Fitting a nanobody to a fungal cupin domain

How does a binder grip a surface where acidic side chains, which favor water, lie beside leucines, prolines and aromatic rings, which favor burial? That is the problem posed by this site on a cupin type-2 domain-containing protein from leotiomyceta. The site is built mainly from loops, with short stretches of strand and helix.

Target sequence: MSSGPPPPPNRYITTNSLLGKSTFSSLPPSLVEEADLGGAVQRLVYSSLSSPSLTKSADLEGYKSLLPKPTEYNLVRPDGGPNVWYLDVPPSSSSPMHRTVSIDFVVVVQGQIELELDEGEKRVVKAGDVVVQRSTMHAWHNRSESEWARIVTVIMQCQEVELENGRKLGLEFVG

Starting nanobody: DVQLVESGGGLVQPGGSLRLSCAASESIASILFLAWYRQGPGEQRELVAVILAGGEKWYADSVKGRFTISRDNAKNMVYLLMSNLRPEDTAVYYCNRGWNGPWGQGTQVTVSS

The two are predicted to dock like this:
């Protein structure tokens, strides 16, 4: 018996009024658009350039422009700025083993998830734990038969890791 | 949930070509990861090609240069164009998206002389 997915999170965005007072932005709405990822639920919570300008809400307008264009969603921004992803992972499910050319900061919000690396090392990452993923081959496994997991990740493009023999470690998958 | 149905397999001679199709029951435009897998007789299923929503593609070394993955969001289709086929490409081919979603029945490709 499995539980249903966690309730959708609210996203709150703050901004500065014309008078320089702090307030909440009413757009975009607090609920984040969802994408189905083979039963998992993925949400792009925010997306920004590195060192964004916040003047005239330039960063916020840039993020809003992504919302109607799902085919232009990159998992990793090509310009090095952060993408903030929310991922709800169903019971008894796994990602492919893969590498992205990025540095990722991953926090488990709810449940737990097993992180597996390509030579078989594994860690169970529990709610409140953090992973700093430095462009390594990895797979995520929700080994619970009944409970969903929720993770949040901030993903930023990195330079490809270069090995002593000159080989560069790029986007990669193992089937 | 999006249903994915594979077609286009068949019997072909070595060196030949086939185009596999994967029809989706709903929009695939927001699906970040779409892939083709294959499973030969007595073998484990292996990942062959990936196309990401932003258009980036990846291929297993065994098929690189011979296979091309593509997507047509308007038609809700994913394709695998296979050329210069070899007997070791004989397998049931499956399309799938993201995490361990349900598998379809696949489409058989047989390469024999």
């Amino acid at each position: 018996m499995s539980s249903g997915p966690p309730p959708p999170p609210n996203r709150y965005i703050t901004t500065n009024s014309l008078l320089g007072k702090s307030t909440f932005s009413s757009l975009p709405p607090s609920l984040v658009e969802e994408a189905d990822l083979g039963g998992a639920v993925q949400r792009l919570v925010y997306s920004s350039l590195s060192s964004p300008s916040l003047t005239k809400s330039a960063d916020l307008e840039g993020y809003k422009s992504l919302l109607p264009k799902p085919t232009e969603y990159n998992l990793v921004r090509p310009d090095g700025g952060p993408n903030v992803w929310y991922l709800d992972v169903p019971p008894s499910s796994s990602s492919p083993m893969h590498r992205t050319v990025s540095i990722d900061f991953v926090v488990v919000v709810q449940g737990q998830i097993e992180l597996e690396l390509d030579e078989g090392e594994k860690r169970v990452v529990k709610a409140g734990d953090v992973v700093v993923q430095r462009s390594t081959m990895h797979a995520w496994h929700n080994r619970s038969e009944s409970e969903w997991a929720r993770i949040v990740t901030v993903i930023m493009q990195c330079q490809e890791v270069e090995l002593e023999n000159g080989r560069k470690l790029g986007l990669e998958f193992v089937g | 949930d999006v249903q994915l149905v594979e077609s286009g397999g068949g019997l072909v001679q070595p060196g030949g070509s086939l185009r596999l199709s994967c029809a989706a029951s709903e929009s695939i435009a927001s699906i970040l990861f779409l892939a083709w897998y294959r499973q030969g007789p007595g073998e484990q299923r292996e990942l062959v090609a990936v196309i990401l929503a932003g258009g980036e593609k990846w291929y297993a070394d065994s098929v690189k240069g011979r296979f091309t993955i593509s997507r047509d969001n308007a038609k809700n289709m994913v394709y695998l164009l296979m050329s210069n086929l070899r007997p070791e490409d004989t397998a049931v081919y499956y399309c799938n998206r993201g995490w361990n979603g349900p598998w379809g029945q696949g489409t058989q490709v047989t390469v024999s002389s």

Numbering runs sequentially along each chain and follows no antibody scheme. Every replacement is in the binder, whose three variable loops are CDR1, CDR2 and CDR3. Each variant is compared with the reference, the best design so far. All structures and binding effects here are computed, and would take experiments to confirm.

Is it worth changing phenylalanine 33 to leucine and arginine 97 to serine?

Prediction: Not for binding; little change is expected, and the reference stays. In CDR1, Leu33 keeps the target's Phe173 but loses its Pro96. In CDR3, Ser97 gives up a salt bridge to target Asp36. A new hydrogen bond from binder Asn100 to the backbone of target Ser94 may offset these losses.

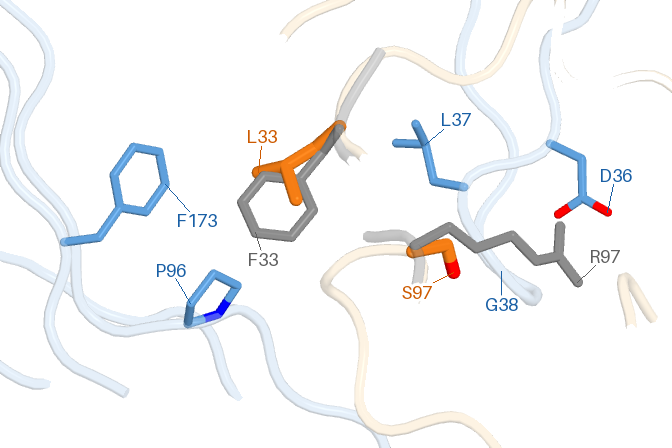
Arginine 97 to serine and phenylalanine 33 to leucine, with old side chains gray, new ones orange, and target residues including Asp36, Pro96 and Phe173 blue. Each close-up shows one of several predicted models, with close polar atoms joined by dashes; the text goes by what most predictions agree on, which may be fewer bonds.

What do leucine 52 to aspartate and glycine 54 to isoleucine do to affinity?

Prediction: They lower it sharply. In the reference's CDR2, Leu52 has no stable partner and Gly54 only grazes target Thr71, Tyr73 and Asn74. The variant cannot be placed reliably, so an unwelcome charge or crowding at the former glycine is only a guess.

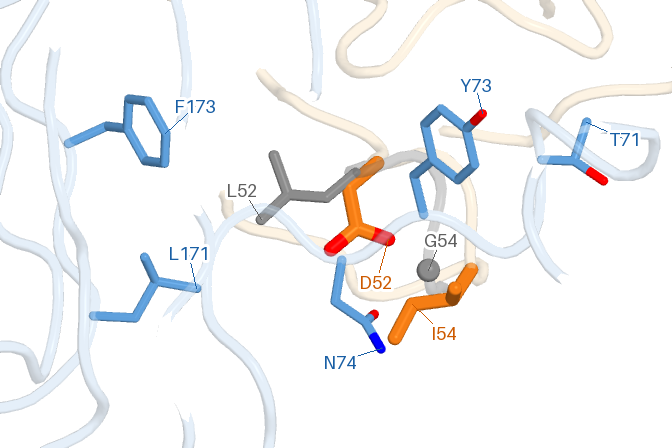
Glycine 54 to isoleucine and leucine 52 to aspartate, with target Thr71, Tyr73, Asn74 and Phe173.

Does changing valine 50 to tyrosine and lysine 57 to histidine hurt binding?

Prediction: Yes, badly. The binder's Val50 rests against target Phe173, while Lys57 hardly reaches target Leu171. No dependable arrangement emerges for the variant; perhaps tyrosine is too large for the space that valine fills.

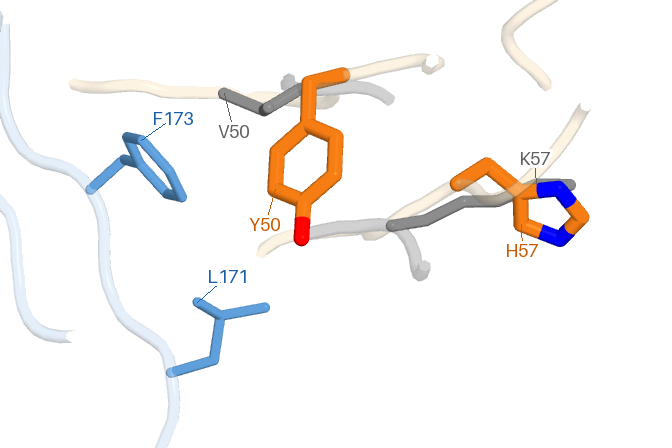
Valine 50 to tyrosine and lysine 57 to histidine, with target Leu171 and Phe173.

How do leucine 32 to glutamate, glutamate 56 to alanine and lysine 57 to isoleucine look for binding?

Prediction: Poor; binding deteriorates. CDR1's Leu32 nestles against target Gln42, Tyr73 and Trp85, whereas Glu32 meets only target Leu37. A carboxylate probably suits this partly aromatic patch less well. Ala56 also loosens the contact with target Leu171, which position 57 merely brushes before and after.

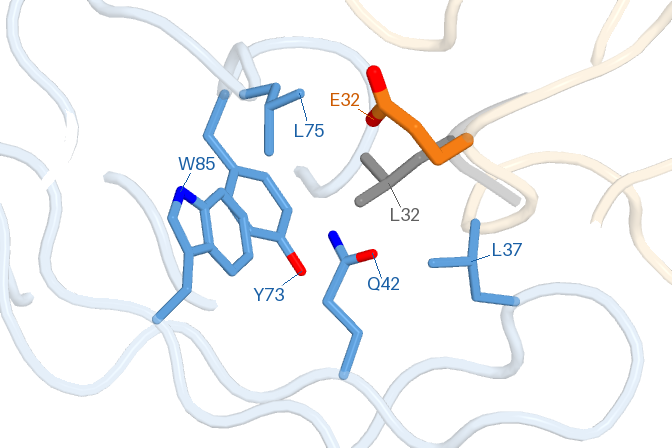
Leucine 32 to glutamate, with target Leu37, Gln42, Tyr73 and Trp85.

Imagine a variant differing only by alanine 29 to valine, isoleucine 31 to glutamine and leucine 32 to arginine. How would its affinity compare?

Prediction: Comparable, so the reference stays. Val29 gains contact with target Glu72, and position 31 remains peripheral. Arg32 keeps the target's Gln42 and Trp85, trades Tyr73 for Leu75, and hydrogen-bonds to Gln42. Its long hydrocarbon stem may stand in for leucine.

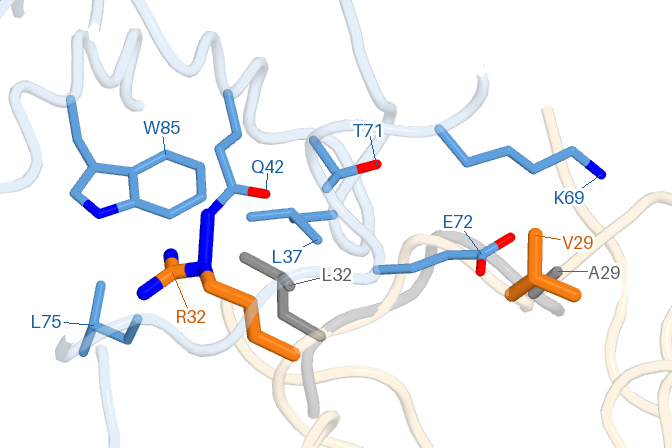
Leucine 32 to arginine and alanine 29 to valine, with target Gln42, Glu72, Leu75 and Trp85.

Would valine 50 to arginine and glycine 54 to asparagine damage the interface?

Prediction: Yes, binding likely suffers greatly. The variant has no trustworthy placement to inspect. Arginine puts length and charge where valine met target Phe173, and asparagine adds a side chain near target Thr71, Tyr73 and Asn74. Either could be responsible.

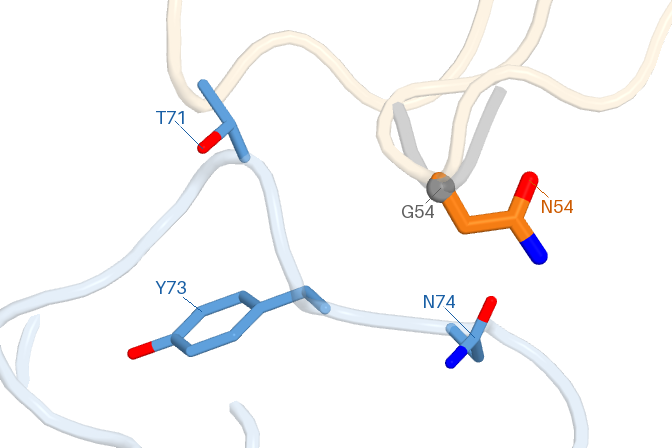
Glycine 54 to asparagine, overlaid on the reference pose, with target Thr71, Tyr73 and Asn74.

Are leucine 32 to glutamate and tryptophan 58 to isoleucine worth making?

Prediction: Probably not; binding is expected to fall steeply. CDR2's Trp58 lies across the target's Leu171, Glu172 and Phe173 and hydrogen-bonds to Glu172. Isoleucine lacks both the broad ring and its hydrogen-bond donor. With Leu32 also replaced, two separate patches may weaken at once, though the variant's contacts are uncertain.

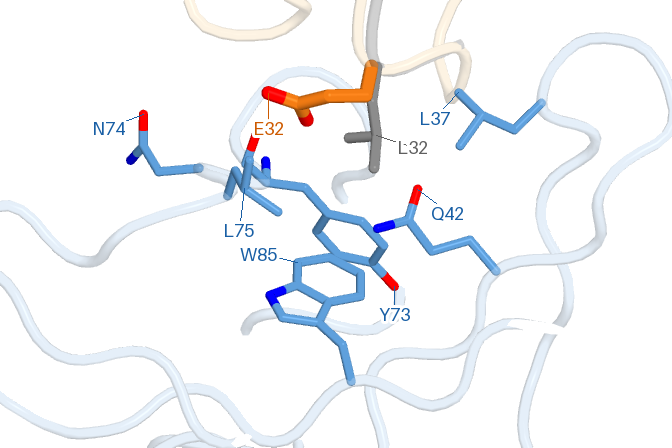
Leucine 32 to glutamate, overlaid on the reference pose, with target Gln42, Tyr73 and Trp85.

What happens to affinity with leucine 32 to lysine and phenylalanine 33 to glycine?

Prediction: It drops a long way. These CDR1 neighbors cover the target's Gln42, Tyr73, Trp85, Pro96 and Phe173 in the reference. The variant finds no convincing fit, possibly because glycine removes packing and loosens the loop just as lysine adds a charge.

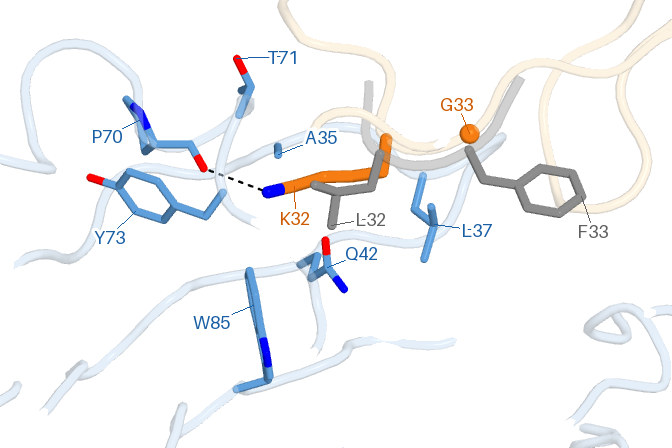
Leucine 32 to lysine and phenylalanine 33 to glycine, with target Leu37, Gln42, Tyr73 and Trp85.

Does changing serine 30 to arginine and glycine 98 to leucine hurt binding?

Prediction: No, it helps, and this variant becomes the reference. Gly98 scarcely meets target Leu37, but Leu98 reaches target Pro96 and Phe173. Arg30 gives up serine's contact with target Pro70 and hovers near target Glu34 and Asp36. Binder Leu32 and Leu52 also gain nonpolar partners, the target's Leu37 and Phe173 respectively. Extra burial is a plausible cause, although neither replacement is tested alone.

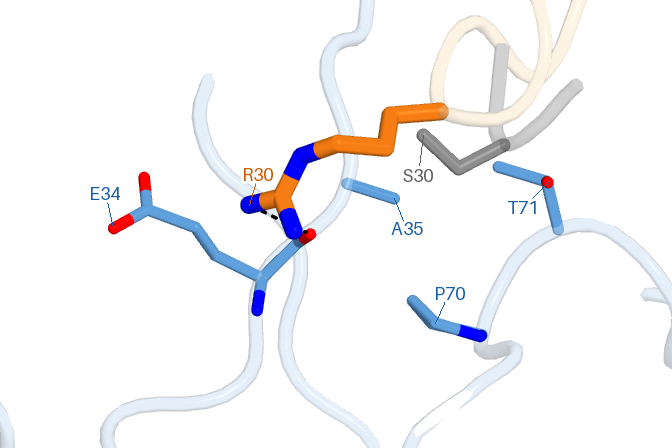
Serine 30 to arginine, with target Glu34, Ala35, Pro70 and Thr71.

How does binding look with valine 50 to leucine and leucine 52 to proline?

Prediction: Very poor. Leu50 still meets target Phe173, but Pro52 lets go of it. The binder also loses contacts with the target's Leu37, Leu171 and Gly175, despite new backbone hydrogen bonds from its own Gly54 and Gly55. Proline may reshape CDR2, or the larger Leu50 may displace it.

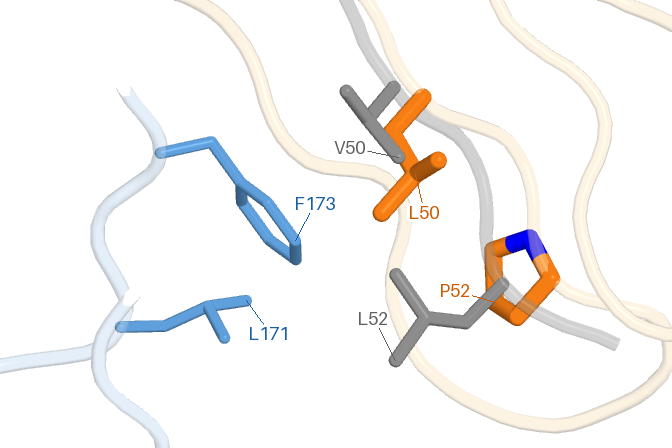
Valine 50 to leucine and leucine 52 to proline, with target Leu171 and Phe173.

Picture the reference with arginine 30 to lysine, leucine 98 to valine and tryptophan 99 to glutamine. How would affinity compare?

Prediction: Lower than the reference. Lys30 gains a salt bridge to target Glu33, but Val98 keeps only target Pro96 and loses Phe173. Gln99 also settles on Pro96, abandoning tryptophan's hydrogen bonds and its contacts around target Leu37, Leu87 and Val89. The lost CDR3 packing may outweigh the new charge pair.

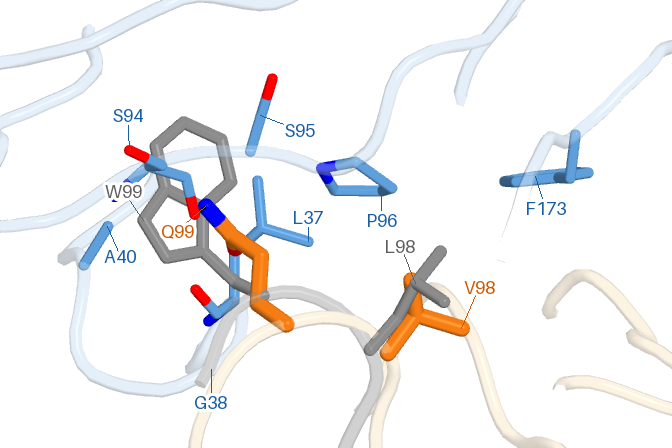
Tryptophan 99 to glutamine and leucine 98 to valine, with target Leu37, Ser94, Pro96 and Phe173.

Would leucine 32 to isoleucine, phenylalanine 33 to arginine and glutamate 56 to methionine damage the interface?

Prediction: No, binding likely holds; the reference stays. Ile32 lies along the target strand from Ala35 to Leu37, pairing backbones with Asp36. Arg33 keeps target Leu37 but not Leu75. Met56 slips from target Leu171, and binder Trp58 loses its hydrogen bond, so gains and losses seem to cancel.

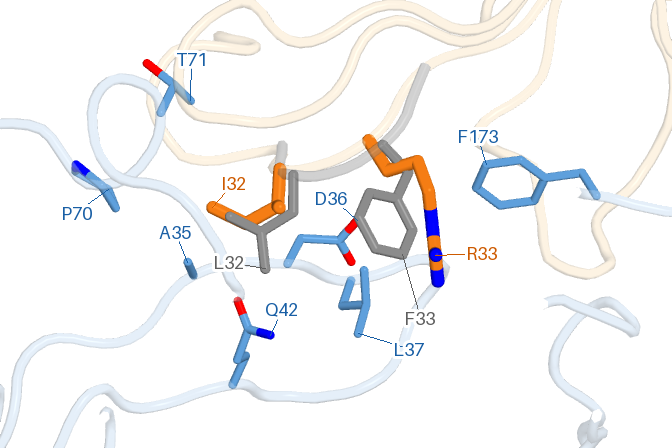
Leucine 32 to isoleucine and phenylalanine 33 to arginine, with target Ala35, Asp36, Leu37 and Phe173.

Is it worth changing phenylalanine 33 to arginine and lysine 57 to isoleucine?

Prediction: Probably, yes. A gain is expected, and both pass into the new reference. Arg33 holds target Leu37 and exchanges Leu75 for Pro96, while Ile57, like lysine, only skims target Leu171. Binder Ile31, Leu32 and Leu52 pick up the target's Asp36, Pro70 and Leu171 respectively, though some other contacts lapse. The benefit may lie in this resettling, since the replaced residues' own contacts explain little.

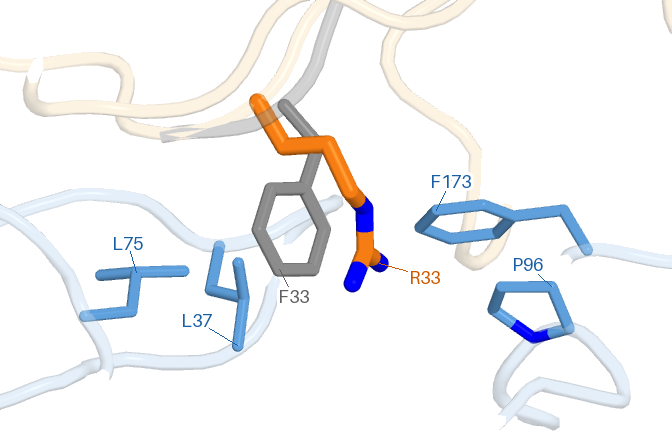
Phenylalanine 33 to arginine, with target Leu37, Leu75, Pro96 and Phe173.

What do leucine 32 to tryptophan and tryptophan 58 to threonine do to affinity?

Prediction: They lower it severely. Leu32 now sits among the target's Ala35, Gln42, Pro70, Thr71, Leu75 and Trp85 and pairs backbones with Asp36. Trp32 meets only target Leu37 and Leu75, suggesting that it is too bulky. Thr58 keeps target Leu171 but loses Glu172 and Phe173. A salt bridge that binder Arg30 makes with target Glu33 in the reference also disappears.

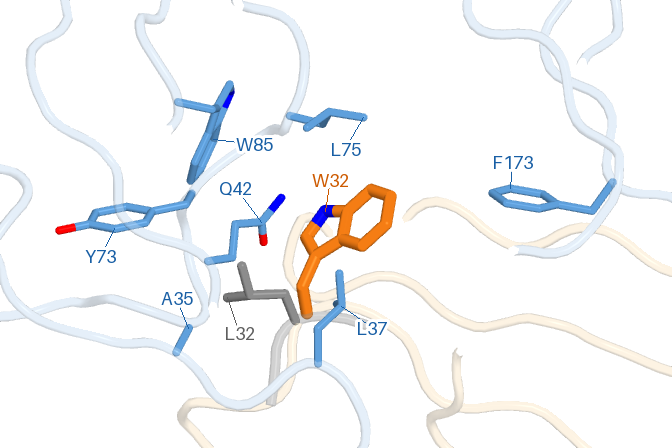
Leucine 32 to tryptophan, with target Ala35, Leu37, Gln42, Leu75 and Trp85.

Do leucine 52 to glutamine, arginine 97 to lysine and tryptophan 99 to asparagine hurt binding?

Prediction: No, they help, and this variant becomes the reference. Position 52 moves from target Leu171 to Leu75, Lys97 preserves the salt bridge to target Asp36, and binder Leu32 regains target Leu37. Asn99 rests on target Gly38. By this stage Trp99 lies against only target Ser94 and Ser95, which may make its ring cheap to lose. The three replacements share the credit.

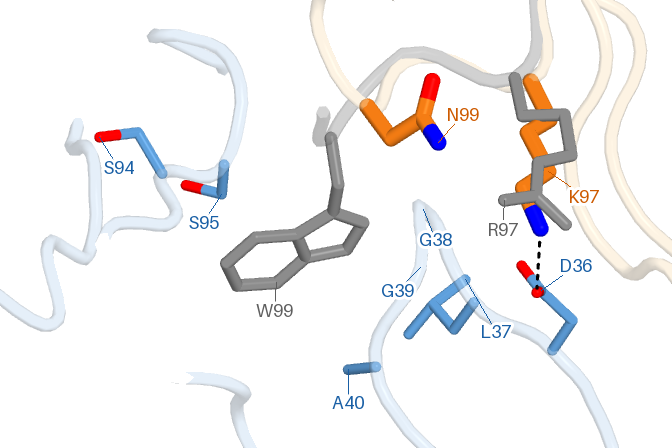
Tryptophan 99 to asparagine and arginine 97 to lysine, with target Asp36, Gly38, Ser94 and Ser95.

How do arginine 30 to phenylalanine, lysine 97 to threonine and leucine 98 to tyrosine look for binding?

Prediction: Poor; binding deteriorates greatly. Phe30 keeps the backbone hydrogen bond to target Asp36 but loses the salt bridge to Glu33, and Thr97 loses the salt bridge to target Asp36. Tyr98 adds target Phe173 to its Pro96 contact, apparently too little to repay the removal of both positive charges.

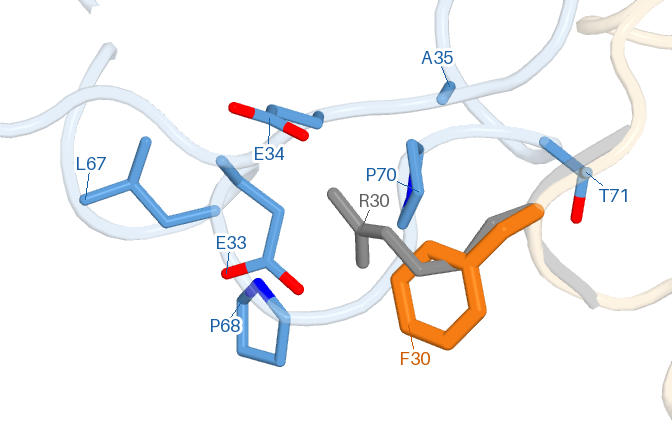
Arginine 30 to phenylalanine, with target Glu33, Glu34, Ala35 and Pro70.

The best design overall carries Arg30, Arg33, Gln52, Ile57, Lys97, Leu98 and Asn99. It is predicted to bind far better than the starting nanobody, and its interface is modelled with confidence.

Final sequence: DVQLVESGGGLVQPGGSLRLSCAASESIARILRLAWYRQGPGEQRELVAVIQAGGEIWYADSVKGRFTISRDNAKNMVYLLMSNLRPEDTAVYYCNKLNNGPWGQGTQVTVSS

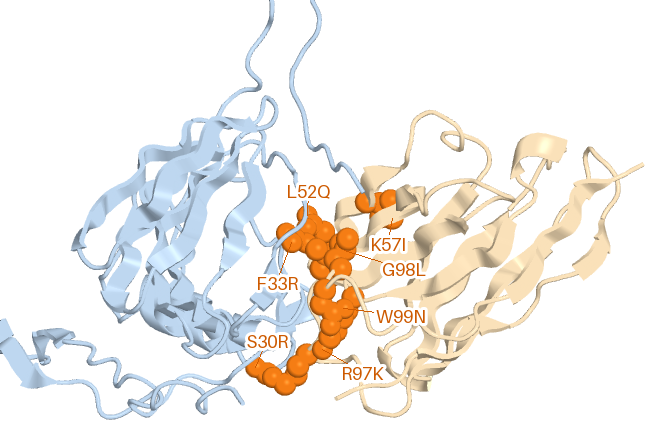
The whole final complex, with the target pale blue, the binder pale orange and side chains that differ from the start as orange spheres.

The predictions favor a binder that meets the target's acids with positive charge: Arg30 against target Glu33, and lysine or arginine at 97 against target Asp36. One variant tolerates losing the charge at 97, but the variant lacking both fares badly. At binder position 32 they favor leucine, tucked among target Leu37, Gln42, Pro70 and Leu75 with its backbone bonded to Asp36. Isoleucine and arginine appear tolerable there, while every variant with glutamate, lysine or tryptophan is predicted to bind less well.

Around target Phe173, the models favor packing from the binder's framework Leu47, a compact Val50, a broad Trp58 and Arg33, with Leu98 covering target Pro96. Binder Gly54 bonds through its backbone to target Thr71 and Tyr73, and positions 52 and 99 can take neutral polar side chains. The predictions argue against enlarging binder positions 50 or 54, shrinking 58, placing aspartate or proline at 52, or stripping 33 to glycine. Because every variant combines replacements, each of these preferences remains an inference.